Editing an antibody Fv against the TnpV protein

The target was the TnpV protein: MNKYGRQAQEAWKAASPARYSQIQDPEEFFTKLGEEAQEQVDELLLKIAGPDPQGESYLEKVGRLNAAKNQAEEIVRYDLLSPPETEDEEDEYENPTIKEHLEFMAEMQRLREQL

The starting antibody, numbered sequentially along each chain, was: VH: QVQLVQSGAEVKKPGSSVKVSCKASGYTRTVDYAHWVRQAPGQGLEWIGVIYTLNGTAAYNQKFKGRATITADKSTSTAYMELSSLRSEDTAVYYCARNRIRFFTKRKSRLVWGQGTLVTVSS VL: QIQLTQSPSSLSASVGDRVTITCSASSSINNVYWYQQKPGKAPKAWIYKTSNLASGVPSRFSGSGSGTDYTLTISSLQPEDFATYYCQQRGHAPWTFGGGTKVEIK

Predicted starting complex, target first:
Amino acid sequence: MNKYGRQAQEAWKAASPARYSQIQDPEEFFTKLGEEAQEQVDELLLKIAGPDPQGESYLEKVGRLNAAKNQAEEIVRYDLLSPPETEDEEDEYENPTIKEHLEFMAEMQRLREQL
Amino acid sequence: QVQLVQSGAEVKKPGSSVKVSCKASGYTRTVDYAHWVRQAPGQGLEWIGVIYTLNGTAAYNQKFKGRATITADKSTSTAYMELSSLRSEDTAVYYCARNRIRFFTKRKSRLVWGQGTLVTVSS
Amino acid sequence: QIQLTQSPSSLSASVGDRVTITCSASSSINNVYWYQQKPGKAPKAWIYKTSNLASGVPSRFSGSGSGTDYTLTISSLQPEDFATYYCQQRGHAPWTFGGGTKVEIK
Repeated sequence: MNKYGRQAQEAWKAASPARYSQIQDPEEFFTKLGEEAQEQVDELLLKIAGPDPQGESYLEKVGRLNAAKNQAEEIVRYDLLSPPETEDEEDEYENPTIKEHLEFMAEMQRLREQL
Repeated sequence: QVQLVQSGAEVKKPGSSVKVSCKASGYTRTVDYAHWVRQAPGQGLEWIGVIYTLNGTAAYNQKFKGRATITADKSTSTAYMELSSLRSEDTAVYYCARNRIRFFTKRKSRLVWGQGTLVTVSS
Repeated sequence: QIQLTQSPSSLSASVGDRVTITCSASSSINNVYWYQQKPGKAPKAWIYKTSNLASGVPSRFSGSGSGTDYTLTISSLQPEDFATYYCQQRGHAPWTFGGGTKVEIK
């Protein structure tokens, strides 16, 4: 079980003990979840980091890639590793893809720059 | 359950500023969009702007150019909207509306509304 | 930005009437969202992605449409349905709302 699987297991035990107790095979469940989380972090890192800026130094690139990884991990921790919330969640059932989110962020940037 | 609690009603003079807060209970994380919408007495809904709370990126309806500032405090799960150079036309109920951002589940993400904050601008 | 025009701006109807509210977009969009608002209250999510009822919304409500033309229909109006209804688009920033349709008792 990787670090993401352990993080999810701890979050479920603390936040949703009832749901945690209903998992038939916790070791298998969190191992698979952790592996999916690793794949998603790796994909998000590439999308967030994007192509190298012109004239970027080695240290600047390391900083940018670390920041992109931290952002990817925060998204995955919140969205994939957290237990489902206990409130009624049936009001909307389609969520944005990460591509749609990044497109919305670009639209927000355009609005900021319209001055 | 997620609830949004806004700061209390305010009475302001023209030319002053107001800052309205919107605290999310039940959020342990900061990954959401926080929108601000206002409704003047007897009027419809008007979108002011939005913030992506993970990184603080905000965008605004051009109508509020230079007067609106939207911020967020991740540690308290609180979003803020400040409106400066107030005019009597700014008298309205100000709502926050927040939706969590979910990428990896088909479970729902709903837009939740705060109770509203009446801002009255009068001499 | 995309303008949404609701029609009518108000209507009077009796309990049991069929009511249809329209929302027209200035350019093609994929979906609209509908809200119900009662006096002194925040808007409530009512219909999402054009035709899907939010949790707890009675089946007498329906939504339909595509492109620039969308509708909310109440098949048999009930006393609790007297409210103002707003449409909204989320497909292009900034978000925009229709002007609202007030449904009143006749």

Every structure and binding change described here was predicted by computation, not measured.

1. The first candidate changed Y to H at light-chain position 33, in CDR-L1. Next to the parent sequence, here the starting antibody, it was predicted to bind the target about equally well. Neither the tyrosine nor the smaller histidine made a consistent contact with the target, which probably explains why the choice of ring mattered so little. The edit was not carried forward.

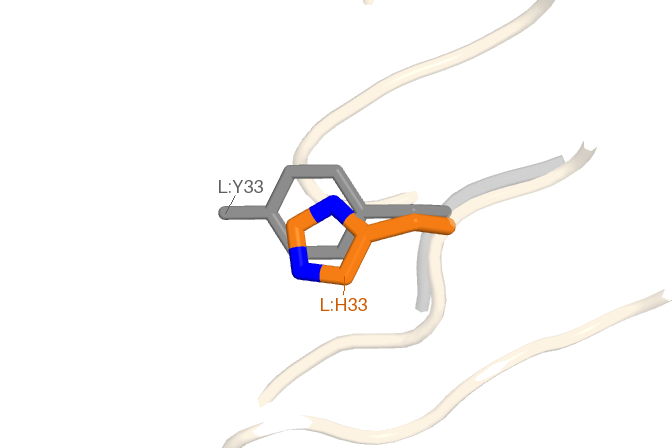
Y to H at light-chain position 33, with the old binder laid onto the new pose, the old side chain gray and the new one orange; target residues, blue in the close-ups, are too distant to appear here. Only one of the repeated predictions is pictured each time, with dashes for its possible hydrogen bonds; the discussion ignores those that don't recur across predictions.

2. Changing Y to K at heavy-chain position 52, in CDR-H2, rendered the antibody a less potent binder in the prediction. The tyrosine had rested against target H101 and M105, whereas the lysine variant could not be placed reliably. An aromatic ring offers a broad surface to a histidine or a methionine, and a flexible, charged lysine was probably a poor substitute. The tyrosine stayed.

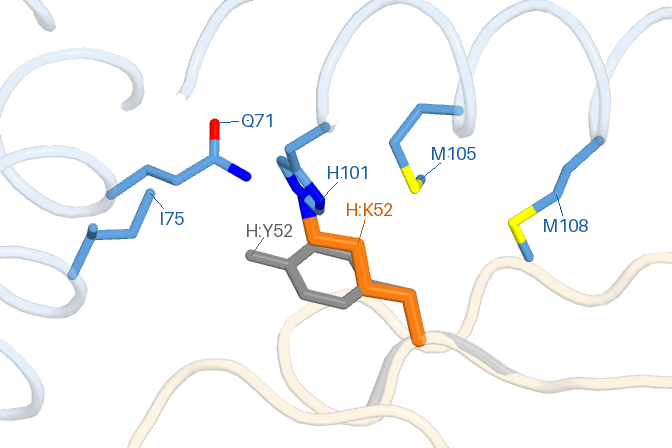
Y to K at heavy-chain position 52, laid onto the parent's pose, with target Q71, I75, H101, M105 and M108.

3. For N to F at heavy-chain position 55, also in CDR-H2, the takeaway was that predicted binding held roughly steady. The asparagine had only grazed target Q71 and M105, while the phenylalanine settled against target Q71, E74 and I75. Elsewhere, heavy-chain T28 gained a hydrogen bond to target E85, but heavy-chain T57 and A59 lost contact with target R112 and L111, respectively. The gains and losses may have cancelled, so a snugger local fit need not improve the whole interface. The edit was set aside.

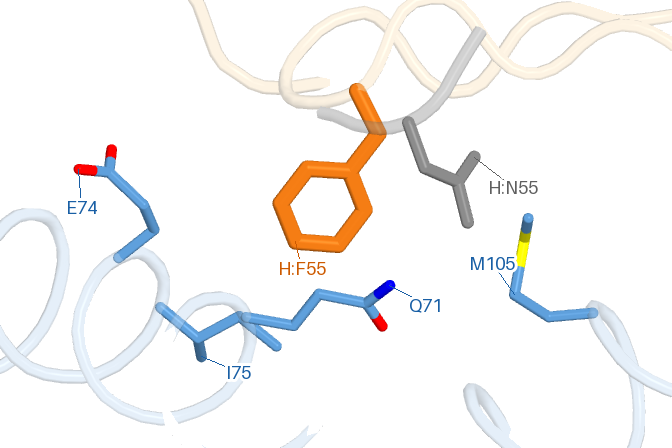
N to F at heavy-chain position 55, with target Q71, E74, I75 and M105.

4. The edit of S to R at heavy-chain position 109, in CDR-H3, weakened predicted affinity for the target. The serine's backbone had formed a hydrogen bond with target N95, and the arginine variant had no dependable binding arrangement. Arginine has the same backbone groups, so its bulk or charge may have disturbed the loop shape that presented them. The serine was retained.

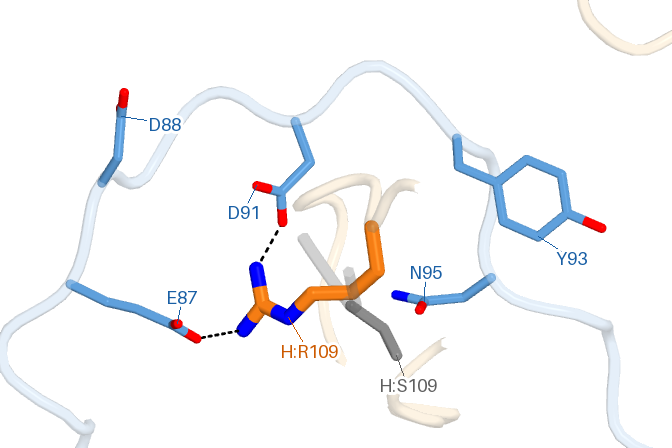
S to R at heavy-chain position 109, with target E87, D88, D91, Y93 and N95.

5. With A to Y at light-chain position 93, in CDR-L3, the antibody's modelled hold on the target loosened. The alanine had sat against L111 on a target helix, while the tyrosine's placement was uncertain. A methyl group suits a close approach to a leucine, and there may have been too little room for a large ring. The parent sequence stood.

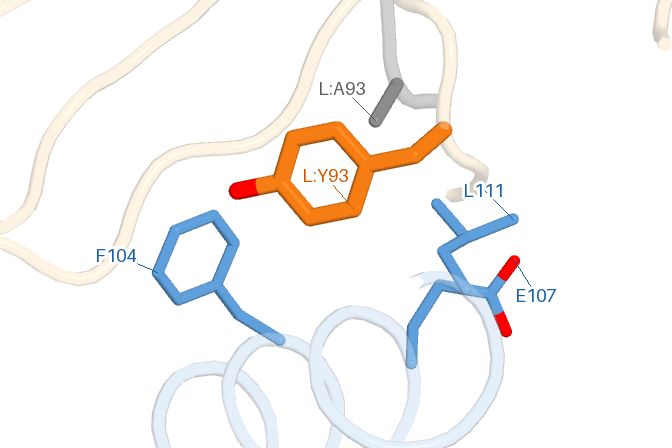
A to Y at light-chain position 93, with target F104, E107 and L111.

6. The outcome of R to Y at heavy-chain position 29, in CDR-H1, was a large predicted stabilization of the complex. The arginine had lain against target Y78 and hydrogen-bonded to target S82, and the tyrosine kept only the Y78 contact. New packing appeared elsewhere: heavy-chain V31 met target E74, heavy-chain Y33 met target M105, and heavy-chain H35 met target F104. Meanwhile, heavy-chain R102 lost its salt bridge to target D79, and light-chain Y48 lost contact with target E92. The contacts at position 29 alone did not explain so large a gain, though the ring may have helped neighboring residues seat against the target's helices. This candidate became the parent sequence.

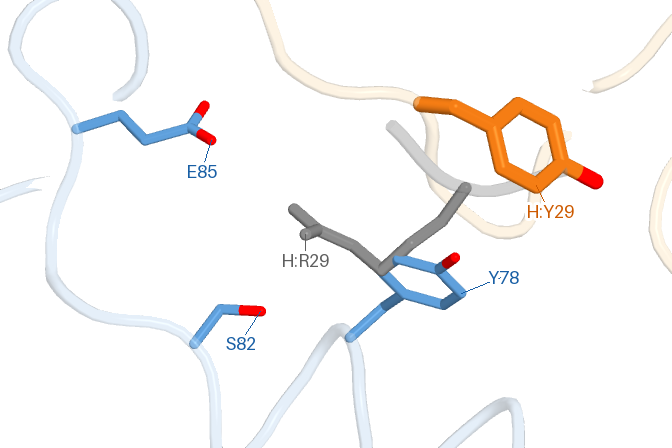
R to Y at heavy-chain position 29, with target Y78, S82 and E85.

7. The next candidate changed N to Y at light-chain position 31, in CDR-L1. Compared with the new parent sequence, it was predicted to bind about as well. The asparagine had no lasting contact with the target, and even the longer tyrosine only brushed target E100, apparently too lightly to matter. The edit was not kept.

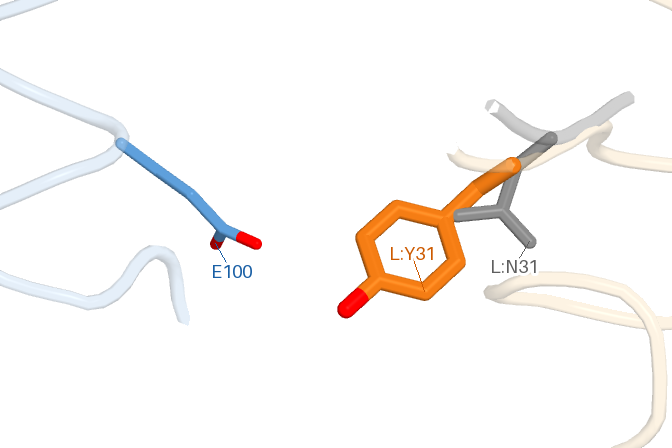
N to Y at light-chain position 31, with target E100.

8. Changing R to N at heavy-chain position 110, in CDR-H3, made the antibody less potent in its predicted binding. The arginine had formed a salt bridge with target D91 and leaned on target Y93, and the shorter, neutral asparagine preserved only the Y93 contact. Heavy-chain R102 gained a salt bridge to target E85, but the one between heavy-chain K74 and target E74 disappeared. So did the packing of heavy-chain H35 against target F104 and of light-chain K49 against target E94. Removing a positive charge beside the target's acidic loop probably contributed to the decline. The arginine stayed.

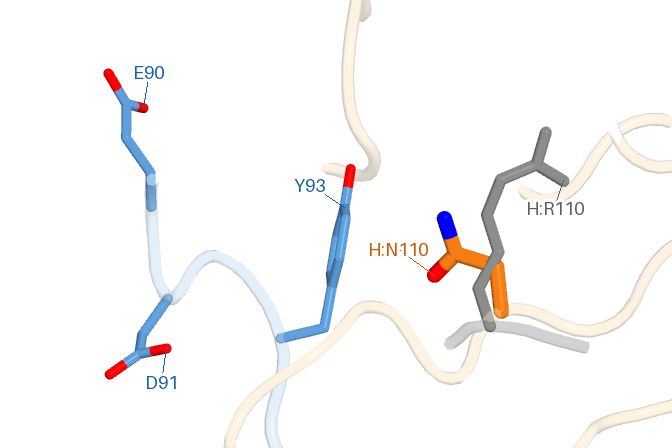
R to N at heavy-chain position 110, with target E90, D91 and Y93.

9. For S to P at heavy-chain position 109, the upshot was that computed binding deteriorated sharply. In this parent sequence, the serine hydrogen-bonded to target N95 through both its backbone and its side chain. The proline variant yielded no trustworthy arrangement. Proline lacks both a hydroxyl and a backbone amide hydrogen, and it restricts how a loop can bend. Together with the arginine result, this suggested a need for a small polar residue on an ordinary backbone. The edit was dropped.

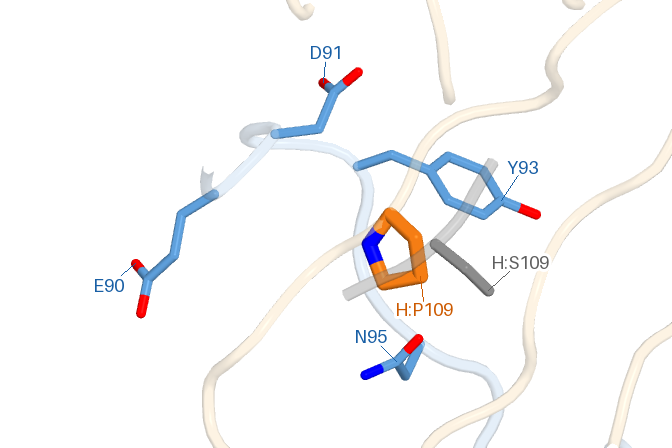
S to P at heavy-chain position 109, with target E90, D91, Y93 and N95.

10. The edit of A to I at heavy-chain position 59, in CDR-H2, greatly weakened predicted affinity. The alanine had nestled against target M108 and L111, and the isoleucine variant could not be positioned with confidence. Isoleucine is chemically suited to such hydrophobic partners, so the likelier problem was its branched bulk in a tight space. The alanine was retained.

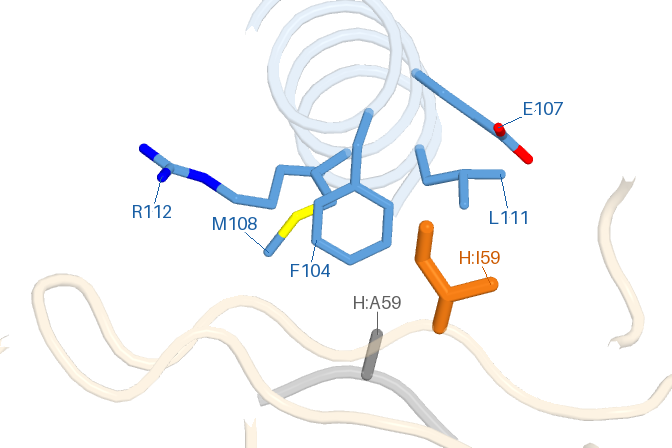
A to I at heavy-chain position 59, with target F104, E107, M108, L111 and R112.

11. With F to G at heavy-chain position 103, in CDR-H3, the predicted grip on the target loosened greatly. The phenylalanine had fitted among target I75, P96, T97, I98 and H101, while its backbone hydrogen-bonded to target D79. How the glycine variant would sit was unclear. Removing the ring presumably emptied a largely hydrophobic pocket, and glycine's flexibility may also have unsettled the loop. The parent sequence was unchanged.

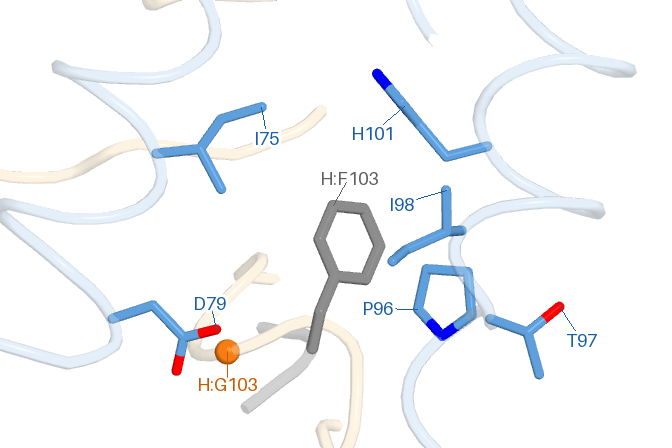
F to G at heavy-chain position 103, laid onto the parent's pose, with target I75, D79, P96, T97, I98 and H101.

12. The result of K to H at light-chain position 49, in CDR-L2, was a strong destabilization of the modelled complex. The lysine had lain along target E94 and formed salt bridges with both it and target E100. No reliable placement emerged for the histidine variant. Histidine is shorter and mostly uncharged at neutral pH, so it probably could not satisfy these glutamates. The lysine stayed.

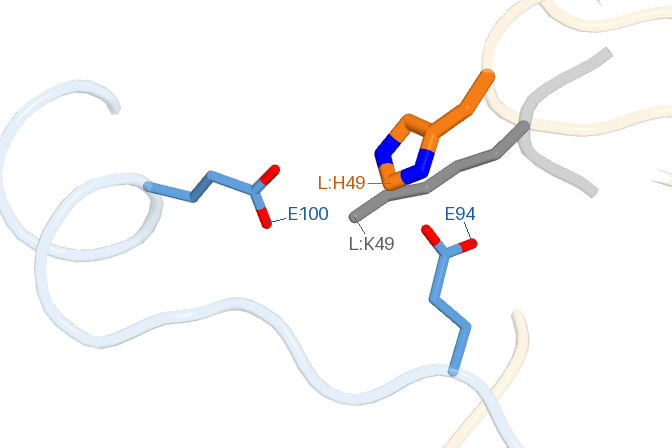
K to H at light-chain position 49, with target E94 and E100.

13. This candidate changed R to G at heavy-chain position 102, in CDR-H3. Next to the parent sequence, it was predicted to bind far worse. The arginine had rested against target D79 and formed a salt bridge with target D88, whereas the glycine variant's position remained uncertain. Glycine offers neither charge nor side-chain surface, and both were probably useful against this acidic patch. The edit was not adopted.

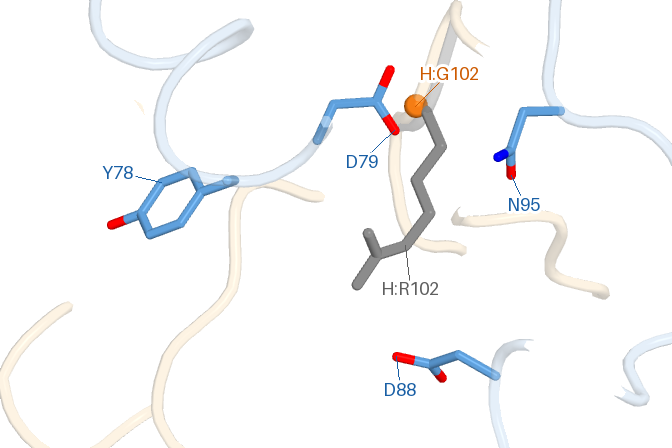
R to G at heavy-chain position 102, with target Y78, D79, D88 and N95.

14. Changing R to N at heavy-chain position 102 rendered the antibody a less potent predicted binder than the parent sequence, though the drop was smaller than with glycine. The asparagine lacked the salt bridge to target D88 and only skimmed target D79 and N95. Heavy-chain T105 gained a backbone hydrogen bond to target D79, but target E74 lost both its packing with heavy-chain V31 and its salt bridge with heavy-chain K74. A short polar side chain thus seemed preferable to none, without replacing arginine's reach and charge. The arginine was kept.

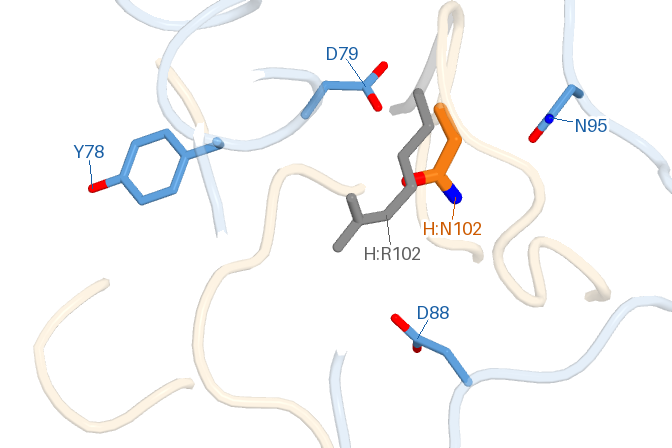
R to N at heavy-chain position 102, with target Y78, D79, D88 and N95.

15. For V to T at heavy-chain position 112, in CDR-H3, the takeaway was that expected binding stayed about level. Neither residue engaged the target consistently. Threonine has nearly the shape of valine, with a hydroxyl in place of a methyl, and the added polarity was apparently tolerated. The edit was not carried forward.

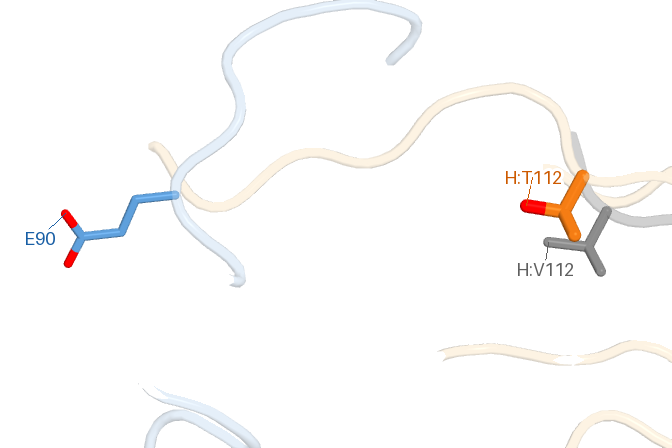
V to T at heavy-chain position 112, with target E90.

16. The edit of G to K at heavy-chain position 26, in CDR-H1, improved predicted affinity. The glycine had scarcely reached target E87, whereas the lysine formed a salt bridge with it. Heavy-chain Y27 gained packing against target E85, heavy-chain T28 a backbone hydrogen bond to target Y78, and heavy-chain R102 a salt bridge to target E85. In exchange, heavy-chain R100 lost its salt bridge to target D88, and light-chain K49 its packing against target E94. The added positive charge plausibly helped draw the acidic loop toward CDR-H1. This candidate, which also carried heavy-chain Y29, became the parent sequence.

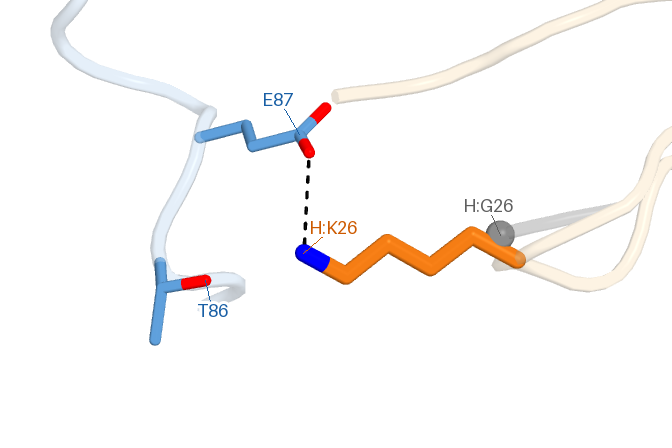
G to K at heavy-chain position 26, with target T86 and E87.

17. With F to E at heavy-chain position 103, the antibody's computed hold on the target became far looser. In this parent sequence, the ring touched target L44 as well as I75, P96, T97, I98 and H101, and the backbone still bonded to target D79. The glutamate variant had no dependable placement. Burying a carboxylate among mostly nonpolar groups is costly, and the glycine and glutamate results together pointed to a need for hydrophobic bulk. The phenylalanine stayed.

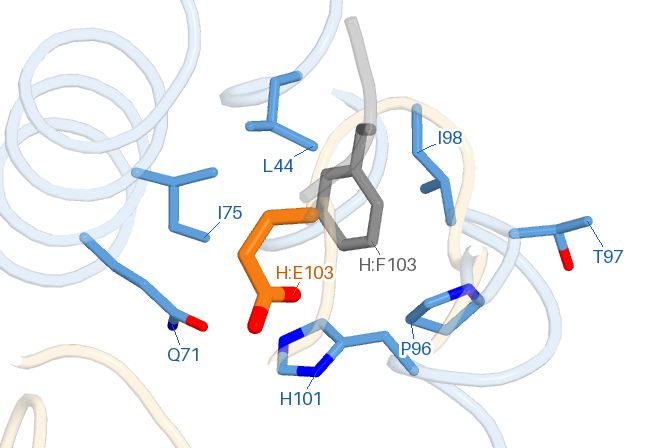
F to E at heavy-chain position 103, laid onto the parent's pose, with target L44, Q71, I75, P96, T97, I98 and H101.

The best design overall was candidate 16, which combined R to Y at heavy-chain position 29 with G to K at heavy-chain position 26. It was predicted to bind far better than the starting antibody, and its interface was modelled with confidence.

Its sequence was: VH: QVQLVQSGAEVKKPGSSVKVSCKASKYTYTVDYAHWVRQAPGQGLEWIGVIYTLNGTAAYNQKFKGRATITADKSTSTAYMELSSLRSEDTAVYYCARNRIRFFTKRKSRLVWGQGTLVTVSS VL: QIQLTQSPSSLSASVGDRVTITCSASSSINNVYWYQQKPGKAPKAWIYKTSNLASGVPSRFSGSGSGTDYTLTISSLQPEDFATYYCQQRGHAPWTFGGGTKVEIK

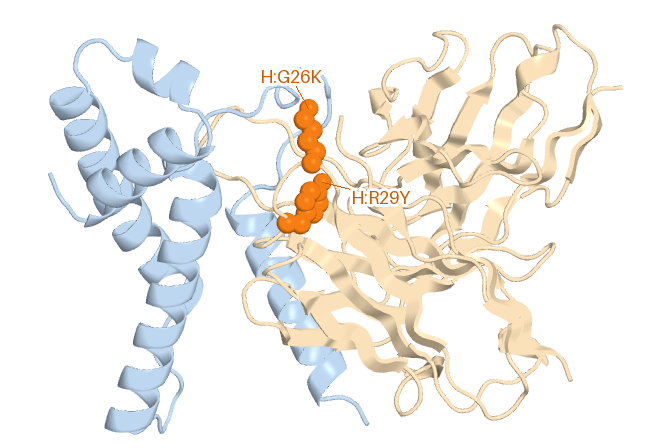
The whole final complex, with the target pale blue, the antibody pale orange and the side chains that differ from the start as orange spheres.

Against the target's helices, the predictions favored well-fitted aromatic and hydrophobic side chains. Heavy-chain F103 occupied the pocket around target I75, I98 and H101, and heavy-chain Y52 covered target H101 and M105. Heavy-chain Y33, V50, L54 and F104 also lined the helices, although no candidate tested them. Near target L111, alanine fared better than the larger residues tried at heavy-chain position 59 and light-chain position 93. Tyrosine was strongly preferred to arginine at heavy-chain position 29, perhaps indirectly, since it was not among the final design's direct contacts.

Along and beside the target's acidic loop, the predictions favored long, positively charged side chains: lysine at heavy-chain position 26 and light-chain position 49, and arginine at heavy-chain positions 102 and 110. Placement mattered, because heavy-chain position 109, beside target N95, favored serine over both arginine and proline. Edits with little or no target contact made little difference. The predictions argued against removing those positive charges, trading the contacting rings for glycine or charged residues, and crowding the positions where a small residue already fitted.